A tryptophan on a beta strand, with arginines and other charged residues around it, is the landmark of this binding site on archaeal RNase P component 2. The binder is a helical miniprotein of 81 residues. Every structure and binding outcome described here comes from computational prediction, and none is measured.

Target sequence: MGVKEFRHRYIVFEIDAPRAIERWELIKEFQRRASQMGLDQSDEIRPWLTAFQTNRGILRCSHCDKDKAIELLTSISEVGDDRVKISISTITTSGTIRKAKESL

Starting binder sequence: VPEEKIEKIAEKKMDKAPKNPDEAANYVAYEAVAEYMAEIDEEEENMSGEEQREEDKYLIKLYKKFKKKFKKKLKKKLKKS

Here is the predicted structure of the unmutated complex.
Amino acid sequence: MGVKEFRHRYIVFEIDAPRAIERWELIKEFQRRASQMGLDQSDEIRPWLTAFQTNRGILRCSHCDKDKAIELLTSISEVGDDRVKISISTITTSGTIRKAKESL
Amino acid sequence: VPEEKIEKIAEKKMDKAPKNPDEAANYVAYEAVAEYMAEIDEEEENMSGEEQREEDKYLIKLYKKFKKKFKKKLKKKLKKS
């Protein structure tokens, strides 16, 4: 059976910011950037901001979209109505959300 | 049932949502799906690739459904003020 098996990947990321970033601010900017990159056009597969605590979060994506998901995260440089400047970097990638949660 | 569980999570998130009704509906629907994804970690590990793909399709459908549902609810409440 030659069909490549679909798997989720979990990217742990960290935000460096001059103030605390609220989840709704991050979700809004994440969705805006995903739309700009065409990553929200499918009704079957999308990267999803699964968790966010203080300054670290987890993004779920398909294994095929890992590099694009990293580009999405690292391309976000401003959030909020005040357009505060932030920097997002990735820490690790995991095949399970349980292992990803250990890095929060 | 996943849909019922996600709906209850969305209702809990309403108090922390932004004030704008469209942004609030989006936030609660998105966050409820996100919290559900984090809660099913053992089930996720035991899913086949095809089951994971079907889960994504289902959750995206629910996100869209709840976003519309809560948008209508929030706009209705604002008209009563």
């Amino acid at each position: 059976m030659g069909v490549k098996e679909f798997r989720h990947r979990y990217i742990v990321f960290e935000i460096d910011a001059p103030r605390a970033i609220e989840r709704w601010e991050l979700i809004k900017e994440f969705q805006r950037r995903a739309s700009q990159m065409g990553l929200d056009q499918s009704d079957e597969i999308r990267p999803w901001l699964t968790a966010f605590q203080t300054n670290r979060g987890i993004l779920r994506c398909s294994h095929c979209d890992k590099d694009k998901a990293i580009e999405l995260l690292t391309s976000i440089s401003e959030v909020g109505d005040d357009r505060v400047k932030i920097s997002i970097s990735t820490i690790t990638t995991s095949g399970t959300i349980r292992k990803a949660k250990e890095s929060l | 049932v996943p849909e019922e569980k996600i709906e209850k999570i969305a209702e809990k998130k309403m108090d922390k949502a932004p004030k704008n009704p469209d942004e609030a509906a989006n936030y609660v629907a998105y966050e409820a799906v996100a919290e559900y994804m984090a809660e099913i970690d053992e089930e996720e590990e035991n899913m086949s690739g095809e089951e994971q793909r079907e889960e994504d399709k289902y959750l995206i459908k629910l996100y869209k459904k709840f976003k519309k549902k809560f948008k209508k609810k929030l706009k209705k409440k604002l008209k009563k003020s």

At the start, binder Tyr30, Val33 and Met37 on helix 2 and Tyr63 on helix 3 gather around that tryptophan, target Trp48. Each round makes one or more swaps in the best design so far, and they are carried forward only if the variant ranks higher.

Q: What does Met37Gln, on helix 2, do to the starting design?

A: Predicted binding is essentially unchanged. The methionine lies against target Trp48 and Arg60. Glutamine stays against Arg60 but trades the tryptophan contact for a hydrogen bond to target Thr50, so the gain and loss may cancel.

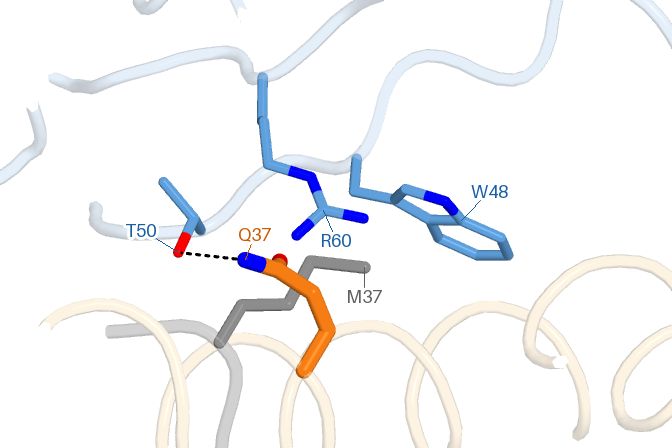
Met37Gln with target Trp48, Thr50 and Arg60, showing the old side chain in gray, the new one in orange and target residues in blue. The close-ups each come from a single predicted structure, whose polar contacts are dashed; the discussion ignores those that don't recur across predictions.

Q: How does Glu31Tyr, on the same helix, fare?

A: It ranks lower. Both side chains rest against target Arg23, but only glutamate forms a salt bridge with it. Binder Glu35 picks up a bridge to that arginine, which apparently does not make up for placing a bulky, neutral ring at position 31.

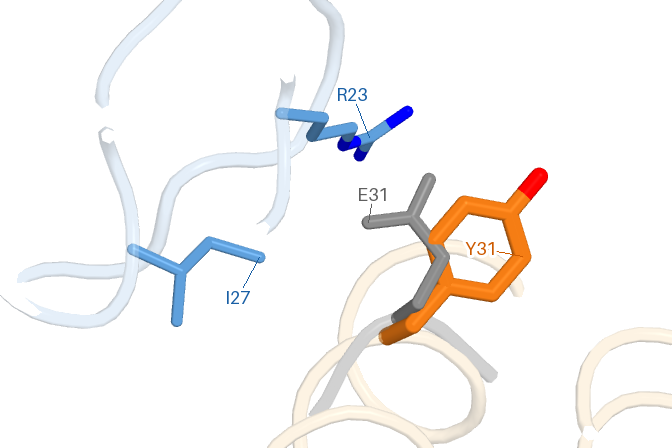
Glu31Tyr beside target Arg23 and Ile27.

Q: What comes of Glu23Arg + Gly49Ala + Leu59Arg?

A: Computed binding goes down. On helix 2, binder position 23 exchanges a salt bridge with target Lys28 for one with target Asp81, leaving a positive charge beside the lysine. On helix 3, Arg59 reaches target Trp48 but also approaches the positive Arg60, while Ala49 touches target Phe6 and loses a backbone hydrogen bond to target Glu5. Charge repulsion is a plausible cause, though no swap is isolated.

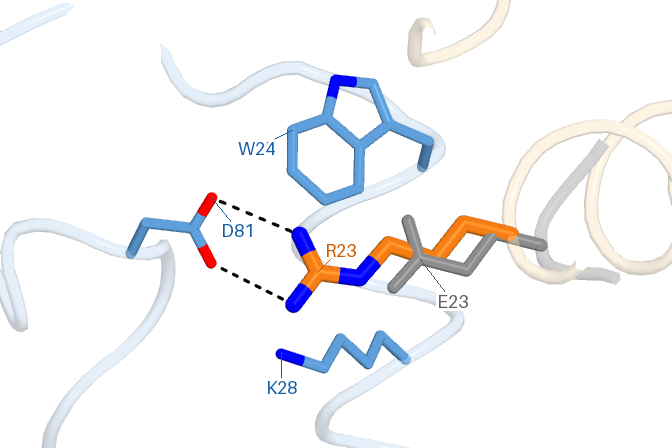
Glu23Arg among target Trp24, Lys28 and Asp81.

Q: What happens when Tyr27Asn puts a small amide on helix 2?

A: The variant ranks about the same. Tyrosine leans on target Trp24 and Ile27. Asparagine keeps both contacts, touches target Lys28, and hydrogen bonds to target Gln31 and the Trp24 backbone, which may compensate for the missing ring.

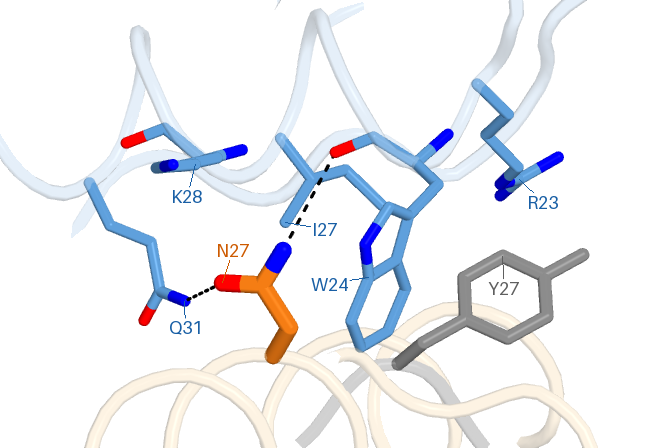
Tyr27Asn with target Trp24, Ile27, Lys28 and Gln31.

Q: And Glu35Lys + Gln52Arg + Tyr63Leu?

A: Predicted binding holds about level. On helix 3, Arg52 gains a salt bridge to target Glu5 but sits near the like-charged target Arg7. Leu63 still meets target Trp48, without the hydrogen bond that tyrosine makes to target Gln31. Position 35 on helix 2 has no steady partner either way.

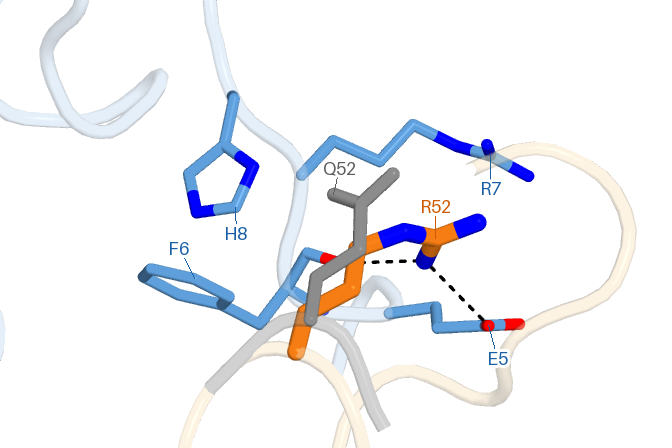
Gln52Arg alongside target Glu5, Phe6, Arg7 and His8.

Q: Where does Tyr27Phe + Ala38Ser + Asp56Glu land?

A: It is predicted to bind worse. Phe27 preserves the contacts with target Trp24 and Ile27, and Ser38, further along helix 2, meets target Thr50 but loses a backbone hydrogen bond to target Lys101. On helix 3, Glu56 retains the salt bridge to target Arg60 and lets go of target His8. The longer acid may be poorly placed to serve both partners, but the other swaps could contribute.

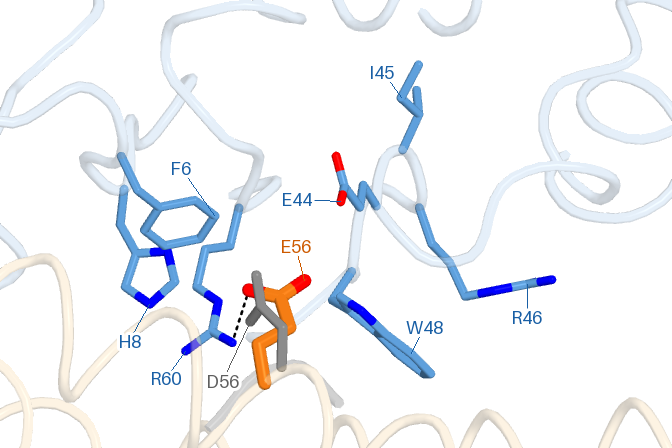
Asp56Glu with nearby target residues, including His8, Ile45 and Arg60.

Q: What is the effect of Ala38Met alone?

A: Predicted binding is improved, and this becomes the best design so far. Alanine engages the target only through a backbone hydrogen bond to Lys101. Methionine instead reaches Thr50 and Ala51 on the target strand. Its long, flexible, nonpolar side chain probably covers surface that a methyl group cannot.

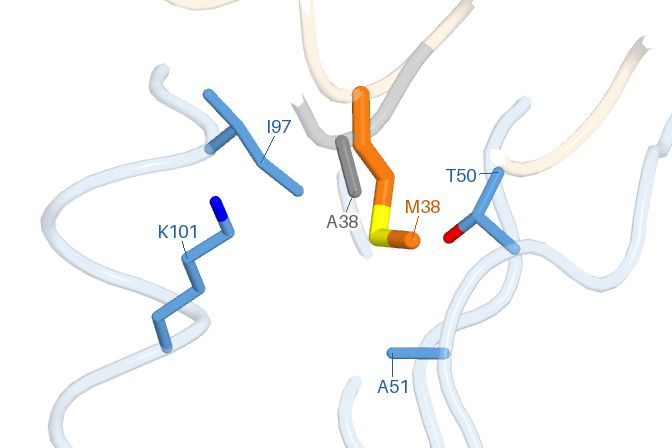
Ala38Met with target Thr50, Ala51, Ile97 and Lys101.

Q: With Met38 in place, what does Glu31His do?

A: Computed binding hardly moves, so Glu31 stays. Histidine lies against target Arg23 and replaces the salt bridge with a hydrogen bond. Since tyrosine makes neither and ranks lower, this position may need a polar link to the arginine more than a negative charge.

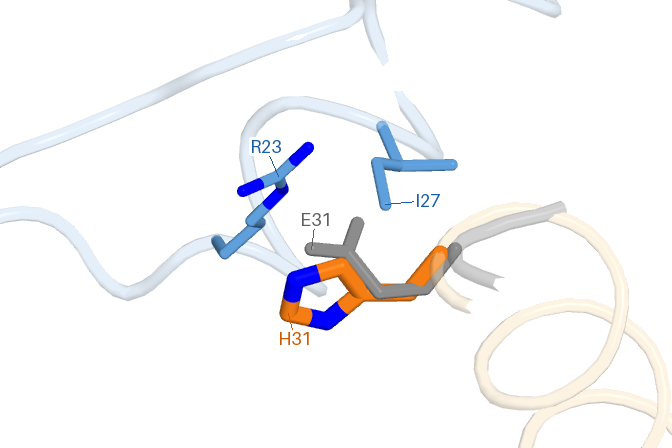
Glu31His beside target Arg23 and Ile27.

Q: How does Glu44Met + Asp56Asn + Lys57Arg compare?

A: It ranks about level and is set aside. Late in helix 2, binder Met44 touches target His8 but gives up the glutamate's hydrogen bonds to target His8 and Tyr10. On helix 3, Asn56 hydrogen bonds to target His8 and Arg60, without the aspartate's salt bridge. Arg57 forms a salt bridge with target Glu44 in place of a hydrogen bond between backbones.

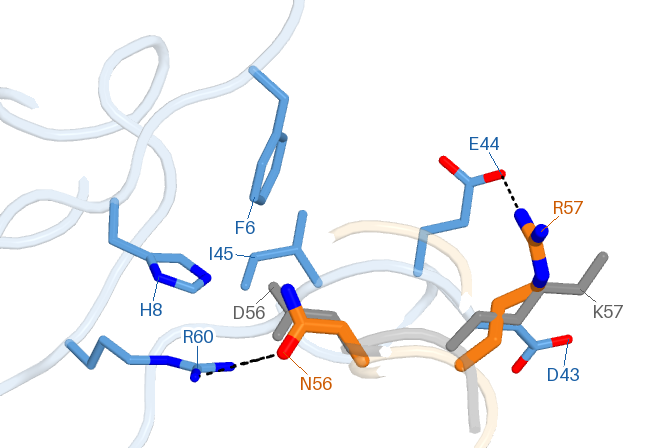
Asp56Asn and Lys57Arg near target His8, Glu44 and Arg60.

Q: What about the combination Glu31His + Asp56Asn + Lys57Arg?

A: It is expected to enhance affinity, and all three swaps are carried forward. His31 hydrogen bonds to target Arg23, Asn56 links target His8 and Arg60, and Arg57 pairs with target Glu44. Binder Glu44 is retained this time, so its loss may have masked a benefit in the previous round. The swaps could also depend on one another, and none can take the credit alone.

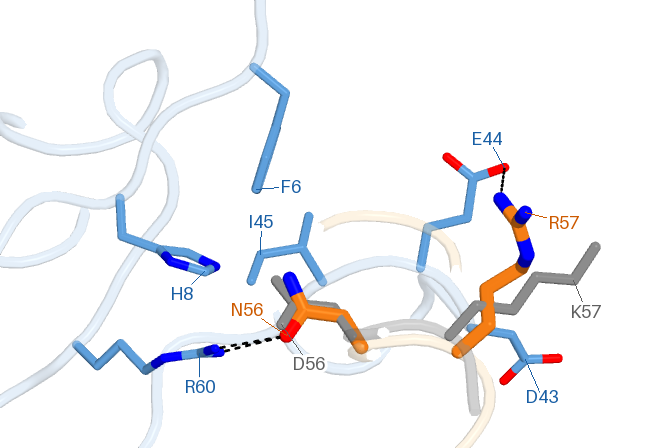
Asp56Asn and Lys57Arg with target His8, Asp43, Glu44, Ile45 and Arg60.

Q: What follows from Asp15Pro + Ile40Asn + Lys77Ile, one swap in each helix?

A: Predicted binding is sharply reduced. None of these positions has a steady target contact before or after, so direct contacts do not explain it. Elsewhere, binder Asp41 loses its hold on target Tyr10. Proline and asparagine are both poor helix formers and may disturb the scaffold.

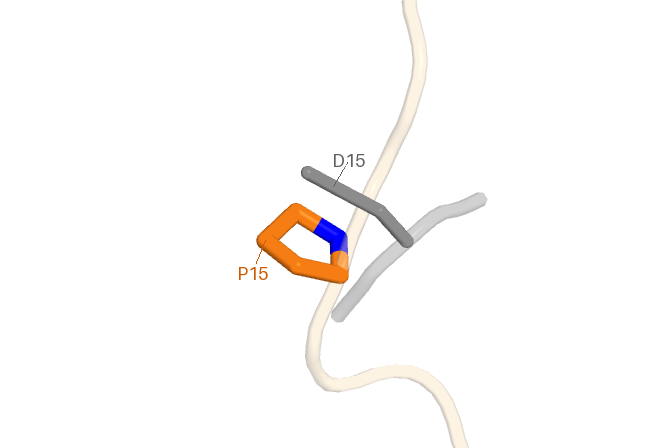
Asp15Pro, with no target residue close enough to be drawn.

Q: How does the design respond to Lys16Glu + Glu43Phe + Lys71Leu?

A: Its rank is essentially unchanged. Position 16 on helix 1 loses only a glancing contact with target Trp24, and position 71 on helix 3 has no steady partner. Phe43 on helix 2 merely brushes target Arg98, where glutamate makes a salt bridge. That bridge seems dispensable, perhaps because binder Glu42 also pairs with Arg98.

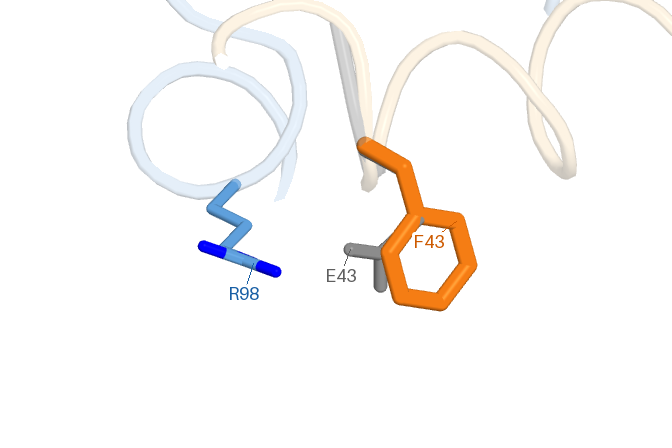
Glu43Phe next to target Arg98.

Q: What does Tyr30Phe + Arg53Tyr + Arg57Glu bring?

A: Computed binding goes down steeply. Binder Phe30 still fits against target Ile27, Trp48 and Leu49, but the hydrogen bonds to Trp48 and the Leu49 backbone are gone. Tyr53 meets target Phe6 just as arginine does. Glu57 loses the salt bridge to target Glu44, whose charge it now shares. Either the missing hydroxyl or the charge reversal could be costly, and this round cannot separate them.

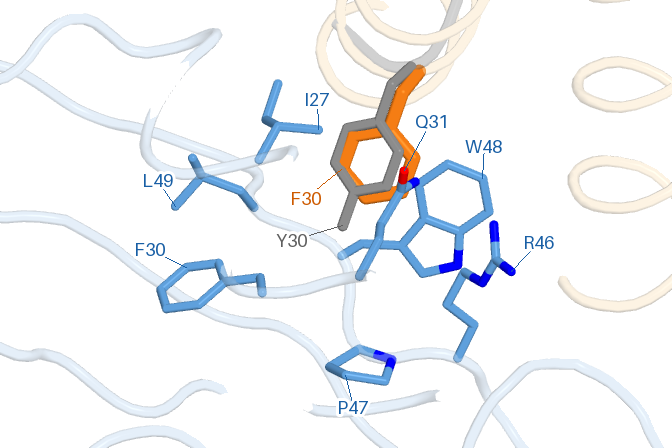
Tyr30Phe with surrounding target residues, including Ile27, Gln31, Trp48 and Leu49.

Q: What does Asp15Pro do by itself?

A: It ranks lower. Position 15 still has no steady target contact, but nearby binder Pro18 comes away from target Trp24. Proline lacks the backbone hydrogen that a helix uses, so it may distort helix 1 and the following loop. The drop is smaller than with Ile40Asn + Lys77Ile included, suggesting that one or both add to the cost.

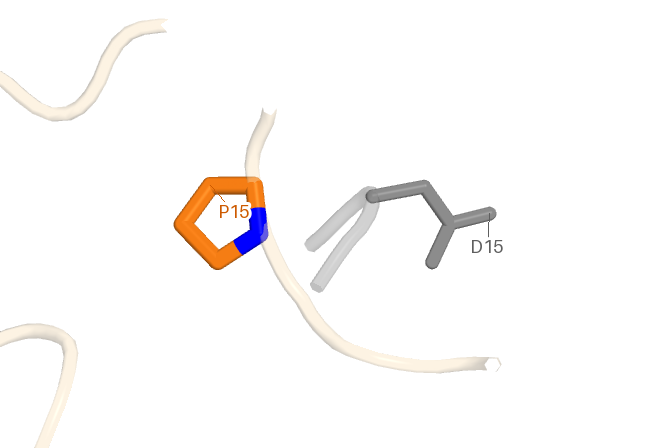
Asp15Pro, with the old binder laid onto the new pose and no target residue near enough to draw.

Q: How does Tyr27Leu + His31Asp + Gln52Thr turn out?

A: It is predicted to bind far worse. Leu27 keeps target Trp24 and Ile27 but no longer reaches target Arg23, while Asp31 forms a salt bridge with that arginine. Thr52 stays against target Phe6 and His8, yet both it and binder Glu44 lose their hydrogen bonds to His8. Shorter side chains may loosen both ends of the interface, despite the new salt bridge.

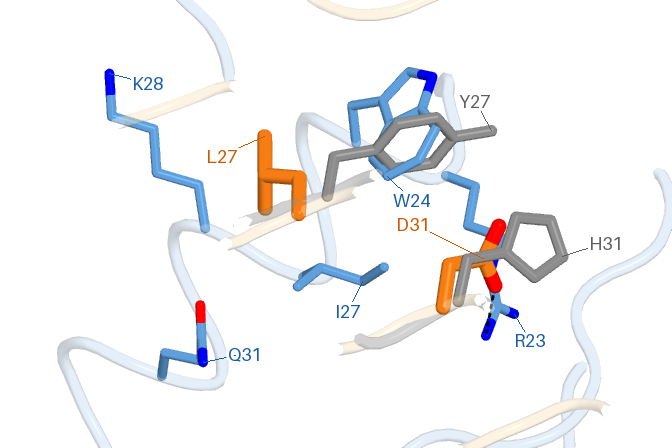
Tyr27Leu and His31Asp facing target Arg23, Trp24, Ile27, Lys28 and Gln31.

Q: What is the result of Ala34Ile, in the middle of helix 2?

A: The variant ranks far lower. Alanine sits against target Thr50, but with isoleucine the binder cannot be placed reliably, so its new contacts are unknown. A likely reading is that the helix runs too close to the target strand here to admit a branched side chain.

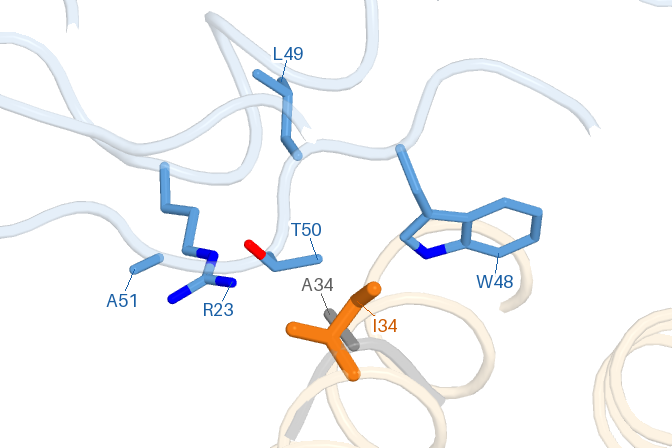
Ala34Ile laid onto the earlier design's pose, with target Arg23, Trp48, Leu49, Thr50 and Ala51.

Q: What does the charge reversal Glu23Lys do?

A: It is expected to reduce affinity. Binder Glu23 pairs with target Lys28 while lying near the like-charged target Asp81. Lysine inverts this, pairing with Asp81 and sitting near Lys28. Arginine does the same in an earlier variant that also ranks lower, which suggests that Lys28 is the more valuable partner.

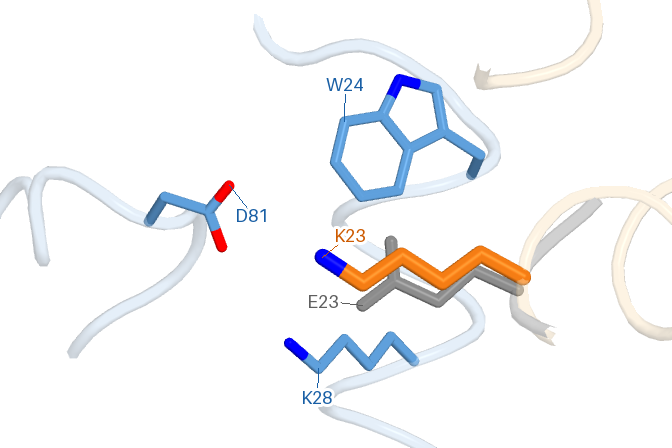
Glu23Lys among target Trp24, Lys28 and Asp81.

Q: Where does Tyr27Lys + Met37Trp + Asn56Asp stand?

A: Predicted binding is greatly reduced. Lys27 holds only target Trp24, losing target Arg23 and Ile27 and bringing positive charge to an already basic helix. Trp37 keeps target Trp48 and Arg60 but loses Thr50. Asp56 restores a salt bridge to target Arg60 that earlier designs accommodate, so the other two swaps are likelier causes, though neither is tested alone.

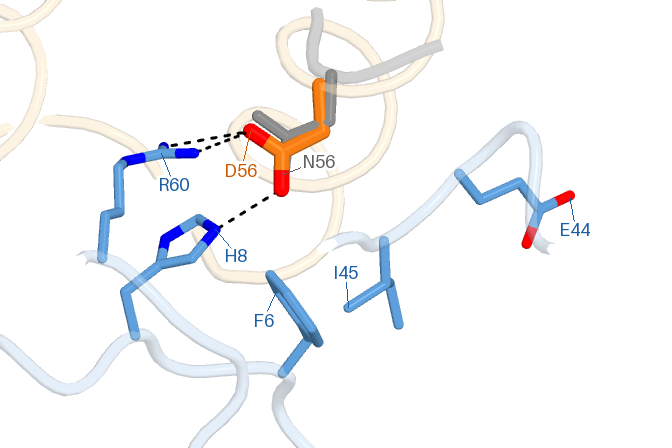
Asn56Asp with target Phe6, His8, Glu44, Ile45 and Arg60.

Q: What happens with Glu42Val + Arg57Gln + Ile60Gly?

A: Computed binding falls a long way. Val42 on helix 2 forfeits salt bridges to target Arg98 and Lys101, and Gln57 loses the one to target Glu44. On helix 3, Ile60 lies along the target loop from Asp43 to Arg46, which glycine only grazes. Each swap removes contacts, and glycine may also loosen the helix, so the cost may well be shared.

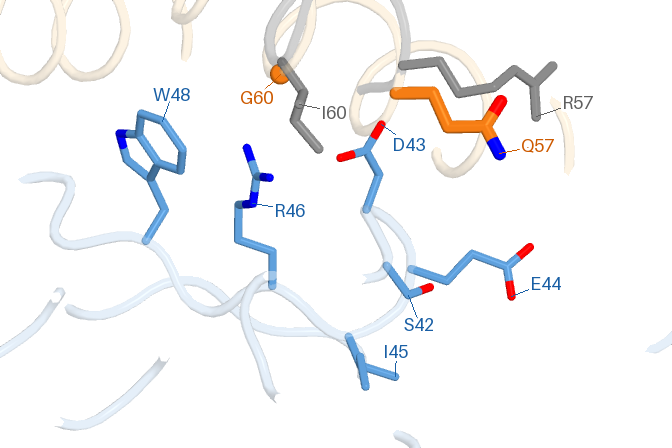
Ile60Gly and Arg57Gln by the target loop from Ser42 to Arg46 and target Trp48.

Q: Which design is best overall?

A: It is the starting binder with Glu31His + Ala38Met + Asp56Asn + Lys57Arg. It ranks far higher than the start, and its interface is predicted with confidence.

Final binder sequence: VPEEKIEKIAEKKMDKAPKNPDEAANYVAYHAVAEYMMEIDEEEENMSGEEQREENRYLIKLYKKFKKKFKKKLKKKLKKS

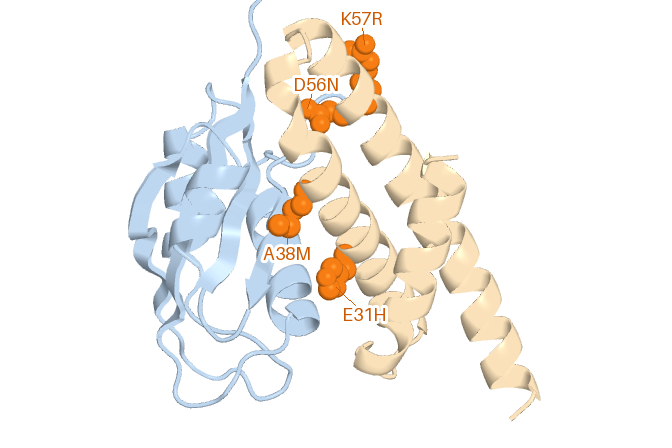
The whole final complex, with the target in pale blue, the binder in pale orange and the side chains that differ from the start as orange spheres.

Q: What does this target want from a binder?

A: The predictions favor a closely fitted, largely nonpolar center over the target strand from Trp48 to Ala51, supplied by binder Tyr30, Val33, Ala34, Met37, Met38 and Tyr63. Single swaps support a small side chain at position 34 and a long nonpolar one at 38. The case for the Tyr30 hydroxyl, and for the bulk of Ile60 against the neighboring target loop, rests on combined swaps. Binder positions 27 and 37 tolerate amides that make hydrogen bonds.

Around that center, the predictions favor matched polar partners. These are acids at binder position 23 for target Lys28 and at 42 for target Arg98 and Lys101, arginine at 57 for target Glu44, and histidine or glutamate at 31 for target Arg23. Binder Glu44, Gln52 and Asn56 provide hydrogen bonds to target His8.

They disfavor isoleucine at binder position 34, tyrosine at 31, a positive charge at 23 and proline at 15, even though that last position makes no steady contact with the target.